# A nanobody against a glutaredoxin-like protein

The target is a glutaredoxin-like protein from Eumetazoa.

Target sequence: MSNSVLFKRFINSILATKLEAKCHNGYVFGARQLCSRILPTLTMYTKEECSLCDDARLILEEYKHRYRFEEVYITDKGNEEWYMKYKYDIPVFHLNGTFLMKHRVDRNLLEERLTEYEKK

Starting nanobody, numbered sequentially along the chain: QVQLQESGGGLVQPGGSLRLSCAASGSIFSELTMGWYRQPPGKQREWVATIAPDGDTAYADSVKGRFAISRDNAKNTVYLQMNDLKPEDTAVYYCNATRGPDESWGQGTQVTVSS

Co-folded model of the target and the binder:
Amino acid sequence: MSNSVLFKRFINSILATKLEAKCHNGYVFGARQLCSRILPTLTMYTKEECSLCDDARLILEEYKHRYRFEEVYITDKGNEEWYMKYKYDIPVFHLNGTFLMKHRVDRNLLEERLTEYEKK
Amino acid sequence: QVQLQESGGGLVQPGGSLRLSCAASGSIFSELTMGWYRQPPGKQREWVATIAPDGDTAYADSVKGRFAISRDNAKNTVYLQMNDLKPEDTAVYYCNATRGPDESWGQGTQVTVSS
């Protein structure tokens, strides 16, 4: 086995015993992307053929490492509640389930809320 | 802030009917999306029906064909007509109003369907 493989197994053994107790600023032994619990979920309520939604995706790409992204298509079966709430307001964005912004990405607000979350 | 007051709950036998009312104040009612939610005993709150400012409506599958949501903008009131009631419809029913980021809830009214 290479030294890199042995090192990863050693780190994973330590992580398996302690990961559930601690997640430190997105770093677990320098591997920021291994700690999914520090990334907030950004939810975009969207539909097909939505130019504002496409514009928002382009802007959000600049921040993609700072959140876990999910899309809810309000026109899909089972999403009628969201369709009725948001059909005139799309795209609508929630951060960890709380309303954040609508129509267009507010870069200042997004930066403020992501920074606030990351300081926890 | 929108203030919401529900009424019309009660005890009813299976197959019976009830009409719930929700009066709204403190905002322009015609701009509000109004809805009904319910919380069955020991369960999470679930969506029942919604009516948009333009009069468009939607229903949860479990109530389609039995429940009808309507609004009277002159009275700032939303209604839920509940027909063919079943024991599974037993819950606290909550009125909901939304306008953009703002959301308001009523205090709830108990509906009990029991023989």
């Amino acid at each position: 086995m290479s030294n890199s493989v042995l090192f990863k197994r050693f780190i994973n053994s330590i992580l398996a015993t302690k990961l559930e107790a601690k997640c430190h600023n997105g770093y677990v032994f320098g591997a920021r992307q291994l700690c999914s619990r520090i990334l907030p979920t950004l939810t975009m309520y969207t539909k097909e053929e939505c130019s504002l939604c496409d514009d928002a995706r382009l802007i959000l790409e600049e921040y993609k490492h700072r959140y876990r992204f999910e899309e809810v298509y309000i026109t899909d079966k089972g999403n009628e509640e969201w369709y009725m709430k948001y059909k005139y307001d799309i795209p609508v964005f929630h951060l960890n389930g709380t309303f954040l912004m609508k129509h267009r990405v507010d870069r200042n607000l997004l930066e403020e809320r992501l920074t606030e979350y990351e300081k926890k | 802030q929108v203030q919401l007051q529900e009424s019309g709950g009660g005890l009813v036998q299976p197959g019976g009917s009830l009409r719930l009312s929700c009066a709204a104040s403190g905002s322009i009612f015609s701009e509000l999306t109004m809805g009904w939610y319910r919380q069955p005993p020991g369960k999470q709150r679930e969506w029942v029906a919604t009516i948009a400012p333009d009069g468009d409506t939607a229903y949860a599958d479990s109530v389609k064909g039995r429940f009808a949501i309507s609004r009277d903008n002159a009275k700032n009131t939303v209604y839920l007509q509940m027909n063919d009631l079943k024991p599974e419809d037993t819950a606290v029913y909550y009125c909901n109003a939304t306008r953009g980021p703002d959301e308001s809830w009523g205090q709830g009214t108990q509906v009990t369907v029991s023989s």

Every structure and binding outcome here is a computer prediction, not a measurement.

## CDR2 and the target's Met84 and Lys87

The first variant, T50R, replaces a CDR2 threonine that rests against the target's Met84. It ranks far lower than the starting design, and no reliable bound arrangement emerges. Arginine is long and charged, so it probably fits poorly in the space beside the methionine.

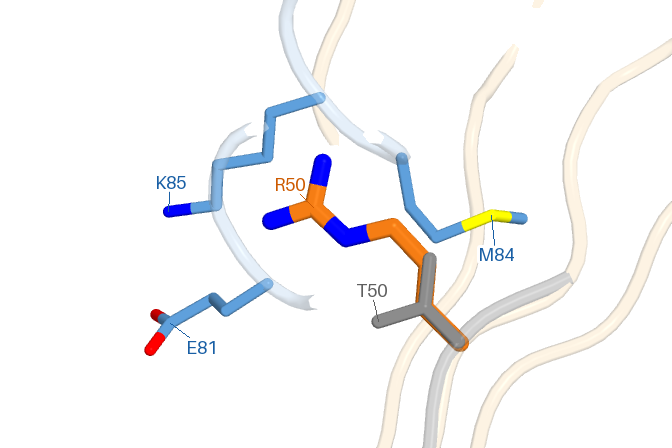
T50R is overlaid on the earlier design's pose near target Glu81, Met84 and Lys85, with the old side chain gray, the new one orange and target residues blue. These views use one predicted model apiece and draw its polar contacts as dashes; only those that persist from model to model count as bonds in the text.

D54E lengthens the binder's Asp54, which forms a salt bridge with target Lys87 and a hydrogen bond with Tyr88. The modelled interaction is essentially unchanged, so the mutation is not kept. Glutamate makes both of the same bonds, although the binder's Asp56 stops leaning on Met84. The site seems to accept either length of acidic side chain.

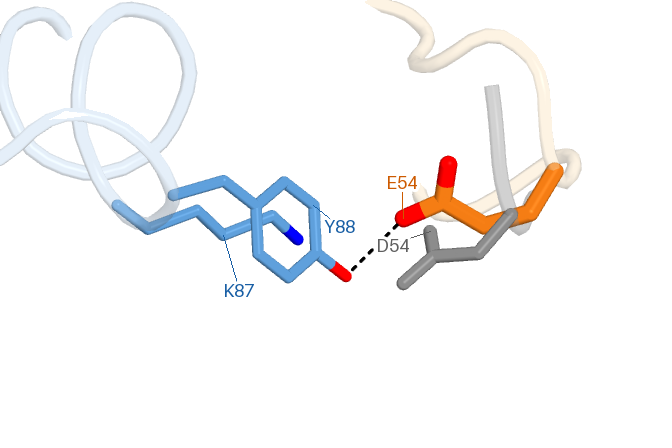
D54E is shown with target Lys87 and Tyr88.

T57G removes the side chain of a CDR2 threonine that only grazes the target's Met84. This variant ranks lower. Glycine keeps the same faint contact, so the contacts do not explain the drop. One possibility is that its flexibility loosens the backbone between the binder's Asp56 and Ala58, both of which touch Met84.

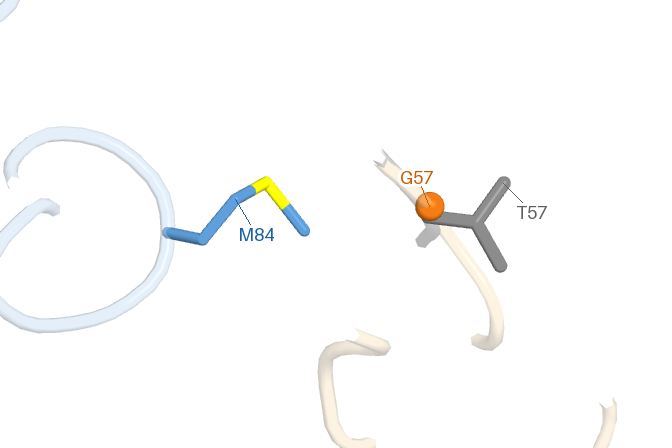
T57G is shown beside target Met84.

## The loops around the target's helix

In CDR3, R99L puts leucine in place of an arginine that has no lasting contact with the target. The ranking holds steady, and the starting design remains the best so far. Leucine finds no partner either, which probably explains why even removing a charge matters so little.

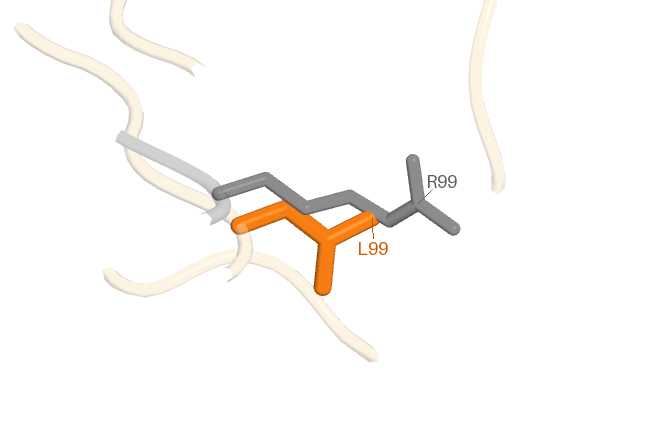
R99L is shown with no target residue near enough to draw.

T33D brings a negative charge to CDR1, where Thr33 lightly brushes the target's Met84. The modelled interaction gets weaker. Aspartate comes just within reach of target Met84 and Lys85 but forms no salt bridge. A charged group at an interface can lose contact with water, and here it may gain too little in return.

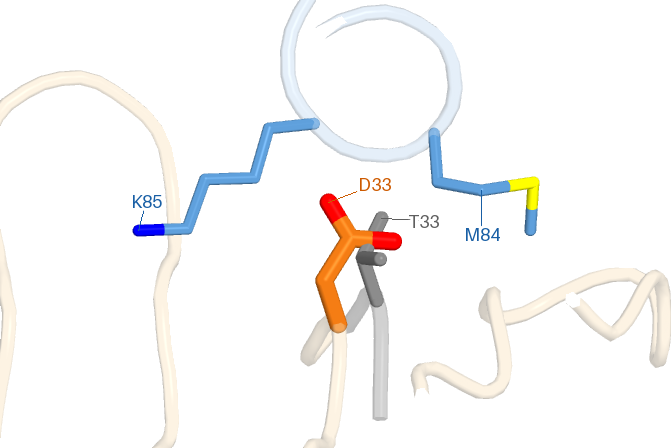
T33D is shown with target Met84 and Lys85.

D54R reverses the charge of the binder residue that bonds to target Lys87 and Tyr88. It ranks lower, and its placement on the target becomes uncertain. Since glutamate was tolerated here, the likely cause is charge: an attraction to Lys87 becomes a repulsion.

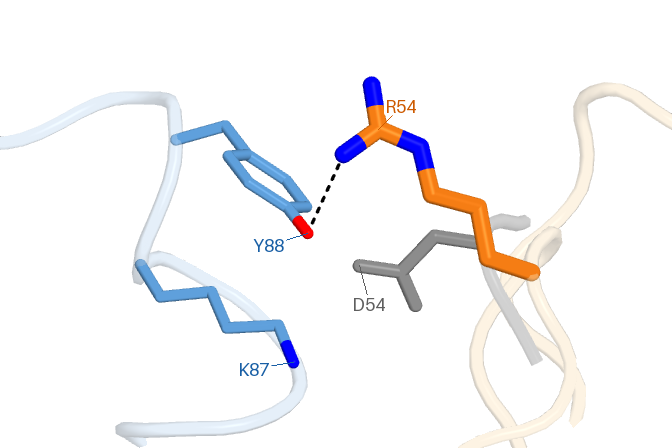
D54R is shown with target Lys87 and Tyr88.

At the base of CDR3, N96P replaces an asparagine in marginal contact with the target's Lys85. The result is a weaker modelled interaction. Proline has no steady target contact, and the binder's framework Tyr37 loses its hydrogen bond to Lys85. Proline restricts the backbone and lacks asparagine's polar group, so it may disturb the setting around that lysine.

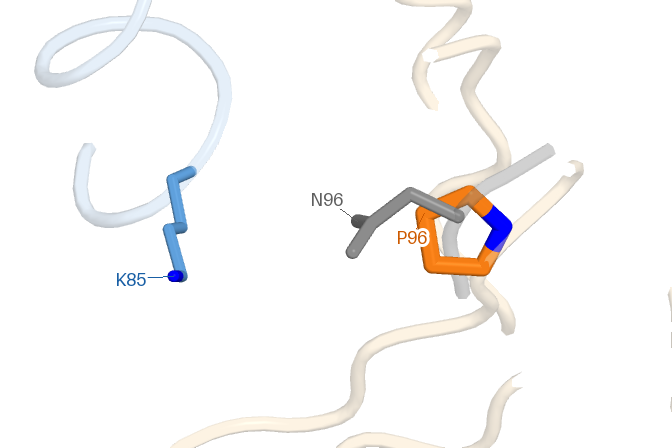
N96P is shown beside target Lys85.

T33E+I51S changes a CDR1 threonine and a CDR2 isoleucine, both at the fringe of the target's Met84. The pair ranks below the best design so far. Glu33 skims Met84 and Lys85 without a salt bridge, much as aspartate did, and Ser51 loses touch with the target. An unpaired charge could be responsible, as could the loss of isoleucine's hydrophobic support within the nanobody.

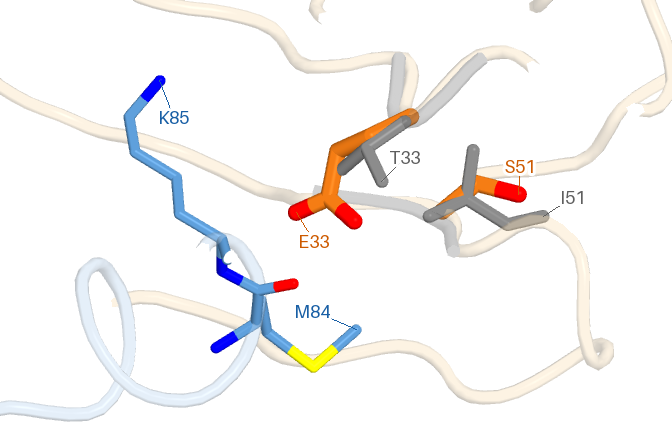
T33E+I51S is shown with target Met84 and Lys85.

## The CDR2 hairpin and the CDR3 tip

I51V+A52L+T57S+A58E alters both sides of CDR2. The binder's Ala58 sits against target Met84, while Ile51, Ala52 and Thr57 touch it only lightly, with Ala52 also grazing Lys87. The modelled interaction gets much weaker, and no dependable complex is predicted. Enlarging both alanines may crowd the target's helix, and Glu58 could put a negative charge near target Glu80, but the individual effects cannot be separated.

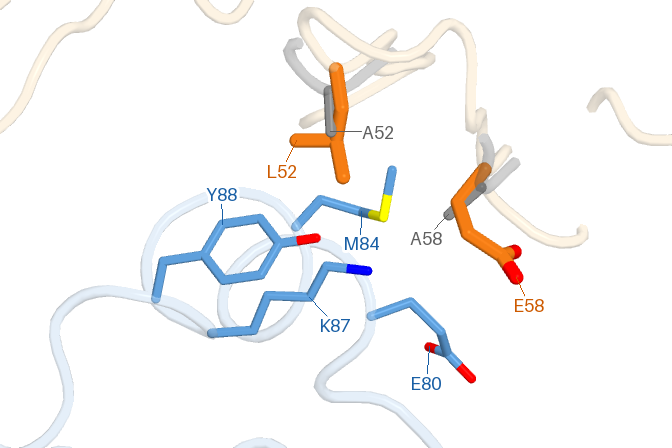
A58E and A52L are shown with target Glu80, Met84, Lys87 and Tyr88.

D54T+A58Y replaces the binder's acidic partner for Lys87 and Tyr88, along with the alanine lying against Met84. This combination ranks far lower. Its position on the target is too uncertain to assign contacts. Threonine cannot form the salt bridge, and tyrosine may be too bulky for the space alanine occupies. Either or both could account for the fall.

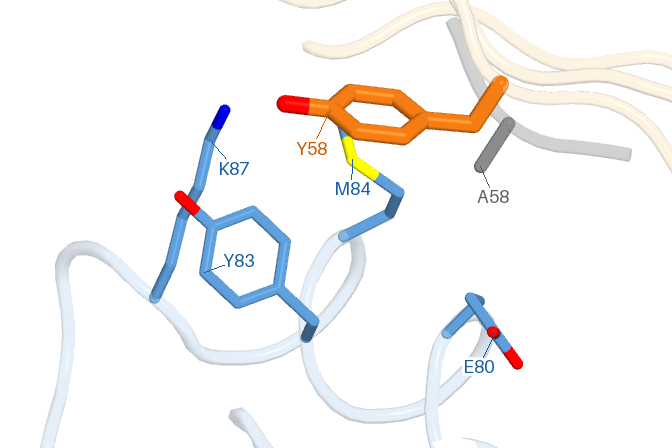
A58Y is shown with target Glu80, Tyr83, Met84 and Lys87.

D54L+P101E moves a negative charge from CDR2 to CDR3. The binder's Asp54 bonds to target Lys87 and Tyr88, and its Pro101 lies against target Phe99. The modelled interaction weakens. Glu101 keeps the Phe99 contact and gains a salt bridge to target Lys102, but Leu54 no longer holds the target, and the binder's Asp56 loses its contact with Met84. The new bridge apparently does not make up for what CDR2 gives up.

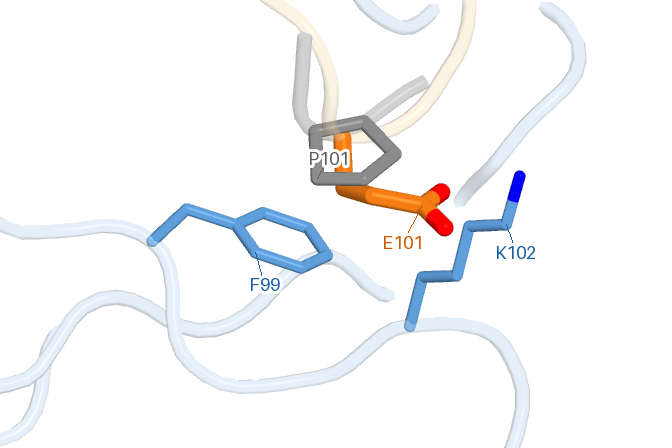
P101E is shown with target Phe99 and Lys102.

T50R+D56G+N96D+P101L spans both loops. The binder's Thr50 and Asp56 contact target Met84, and Asp56 also pairs with Lys87. Asn96 just reaches Lys85, and Pro101 meets Phe99. The variant ranks far below the starting design, which is still the best so far, and yields no trustworthy binding geometry. T50R had a similarly large effect alone and may be enough to explain this, though glycine also removes a link to Lys87.

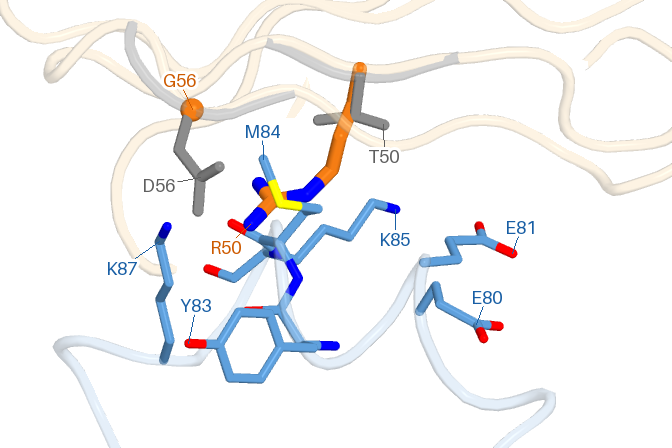
T50R and D56G are overlaid on the earlier design's pose near target Glu80, Glu81, Tyr83, Met84, Lys85 and Lys87.

## CDR3 and the surface around the target's Lys85

T98F+E103D changes a CDR3 threonine that faintly contacts target Lys85 and a glutamate that forms a salt bridge with it. The modelled interaction gets stronger, and both mutations are carried forward. Phe98 now lies against target Lys85 and Tyr86, and Asp103 preserves the bridge, although the binder's Tyr37 loses its hydrogen bond to Lys85. An aromatic ring suits a lysine's hydrocarbon stem and a neighbouring tyrosine. That makes Phe98 a plausible source of the gain, but it was not tested alone.

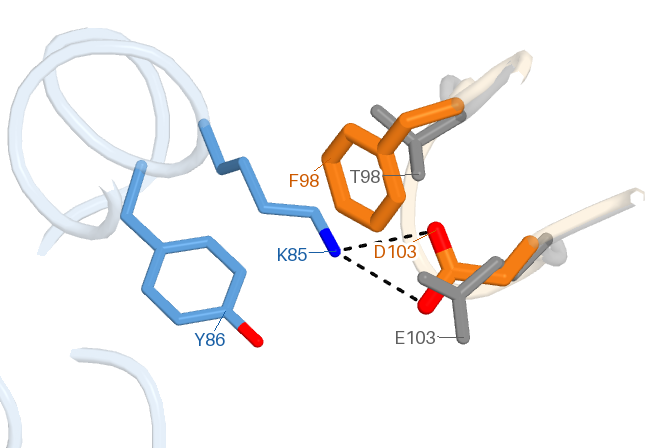
T98F+E103D is shown with target Lys85 and Tyr86.

Built on this design, T50W+I51V+A58K+D103W replaces the binder's Thr50 and Ala58, which rest on Met84, Ile51, which grazes it, and Asp103, which pairs with Lys85. It ranks far lower and is dropped. No convincing bound structure is found. Tryptophan and lysine may overfill the space around Met84, while Trp103 cannot form a salt bridge, so there are several possible causes.

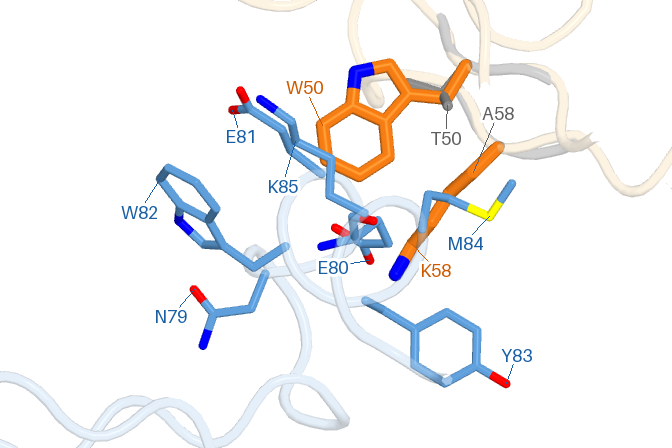
T50W and A58K are overlaid on the earlier design's pose beside the target stretch from Asn79 to Lys85.

G100L adds a side chain in CDR3, where glycine only just reaches the target's Lys102. The variant ranks higher and becomes the best design so far. Leu100 nestles among target Tyr86, Asp89, Val92, Phe99 and Lys102, and the hydrogen bond from the binder's Tyr37 to Lys85 returns. Because this is a single mutation, the gain belongs to leucine. It probably fills a largely nonpolar recess that glycine left empty.

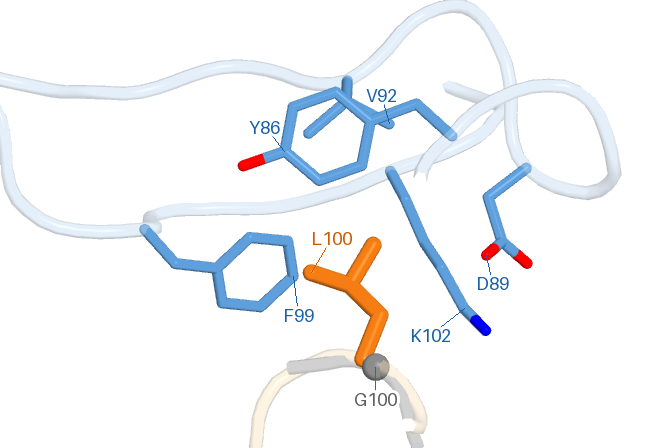
G100L is shown with target Tyr86, Asp89, Val92, Phe99 and Lys102.

T50L+P53K+D102G+D103E is made on top of that design. The binder's Thr50 touches target Met84, Pro53 lies against Tyr88, Asp102 has no steady partner, and Asp103 pairs with Lys85. The modelled interaction grows stronger, and the whole set is kept.

Leu50 spreads across target Glu81, Met84 and Lys85. Lys53 retains the Tyr88 contact, Gly102 stays clear of the target, and the restored Glu103 keeps the salt bridge. The binder's Asn96 also gains a hydrogen bond to Lys85. Leucine may add nonpolar contact without the length of arginine or the bulk of tryptophan, though no variant isolates its contribution.

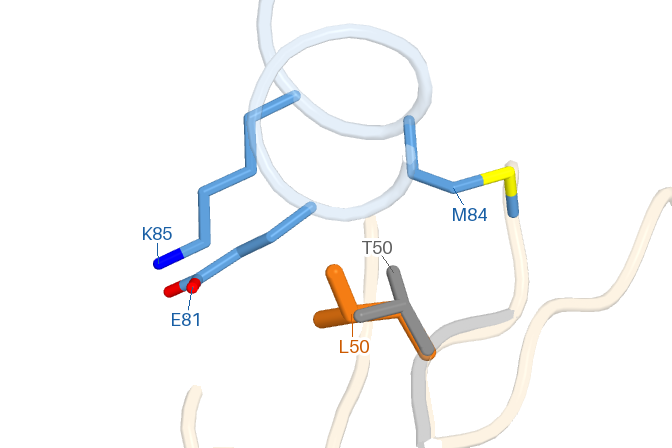
T50L is shown with target Glu81, Met84 and Lys85.

## The interface as a whole

The best design overall carries T50L+P53K+T98F+G100L+D102G, with position 103 back at its original glutamate. It ranks far higher than the starting nanobody, and its interface is predicted with confidence.

Final sequence: QVQLQESGGGLVQPGGSLRLSCAASGSIFSELTMGWYRQPPGKQREWVALIAKDGDTAYADSVKGRFAISRDNAKNTVYLQMNDLKPEDTAVYYCNAFRLPGESWGQGTQVTVSS

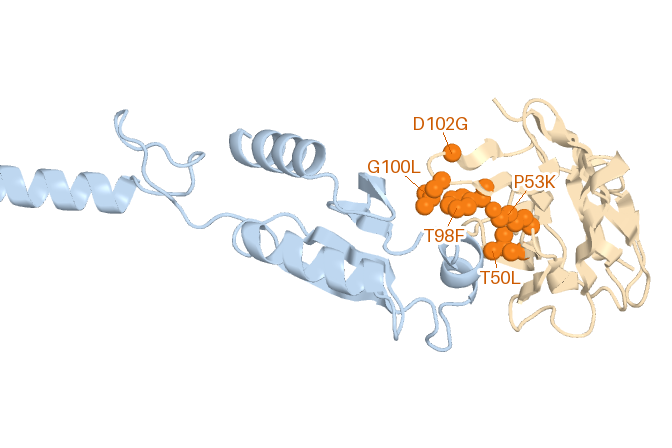
The whole final complex is shown with the target pale blue, the binder pale orange and the side chains that differ from the start as orange spheres.

The predictions favor a binder that wraps the target's helix from Glu80 to Lys87 and reaches onto the neighbouring strands. The binder's framework Tyr37 and Trp47 hold the Glu80 and Glu81 end. Around target Met84, the favored arrangement is a medium-sized hydrophobic residue at binder position 50 and a small one at 58. In CDR3, it is an aromatic ring at 98 against target Lys85 and Tyr86, leucine at 100 in the recess by Val92 and Phe99, and Pro101 against Phe99. Leu100 has the clearest individual support.

The predictions also favor acidic partners for the lysines on the target's helix. Binder positions 54 and 56 serve Lys87, and 103 serves Lys85, helped by hydrogen bonds from Tyr37 and Asn96. Either aspartate or glutamate makes the bridge at 54 and 103. The binder's Ala52, Lys53 and Asp54 also cover target Tyr88.

They disfavor arginine at binder position 50, losing the negative charge at 54, an acid at 33, glycine at 57 and proline at 96. Tryptophan at 50 and larger residues at 52 or 58 also call for caution, although these appear only alongside other mutations.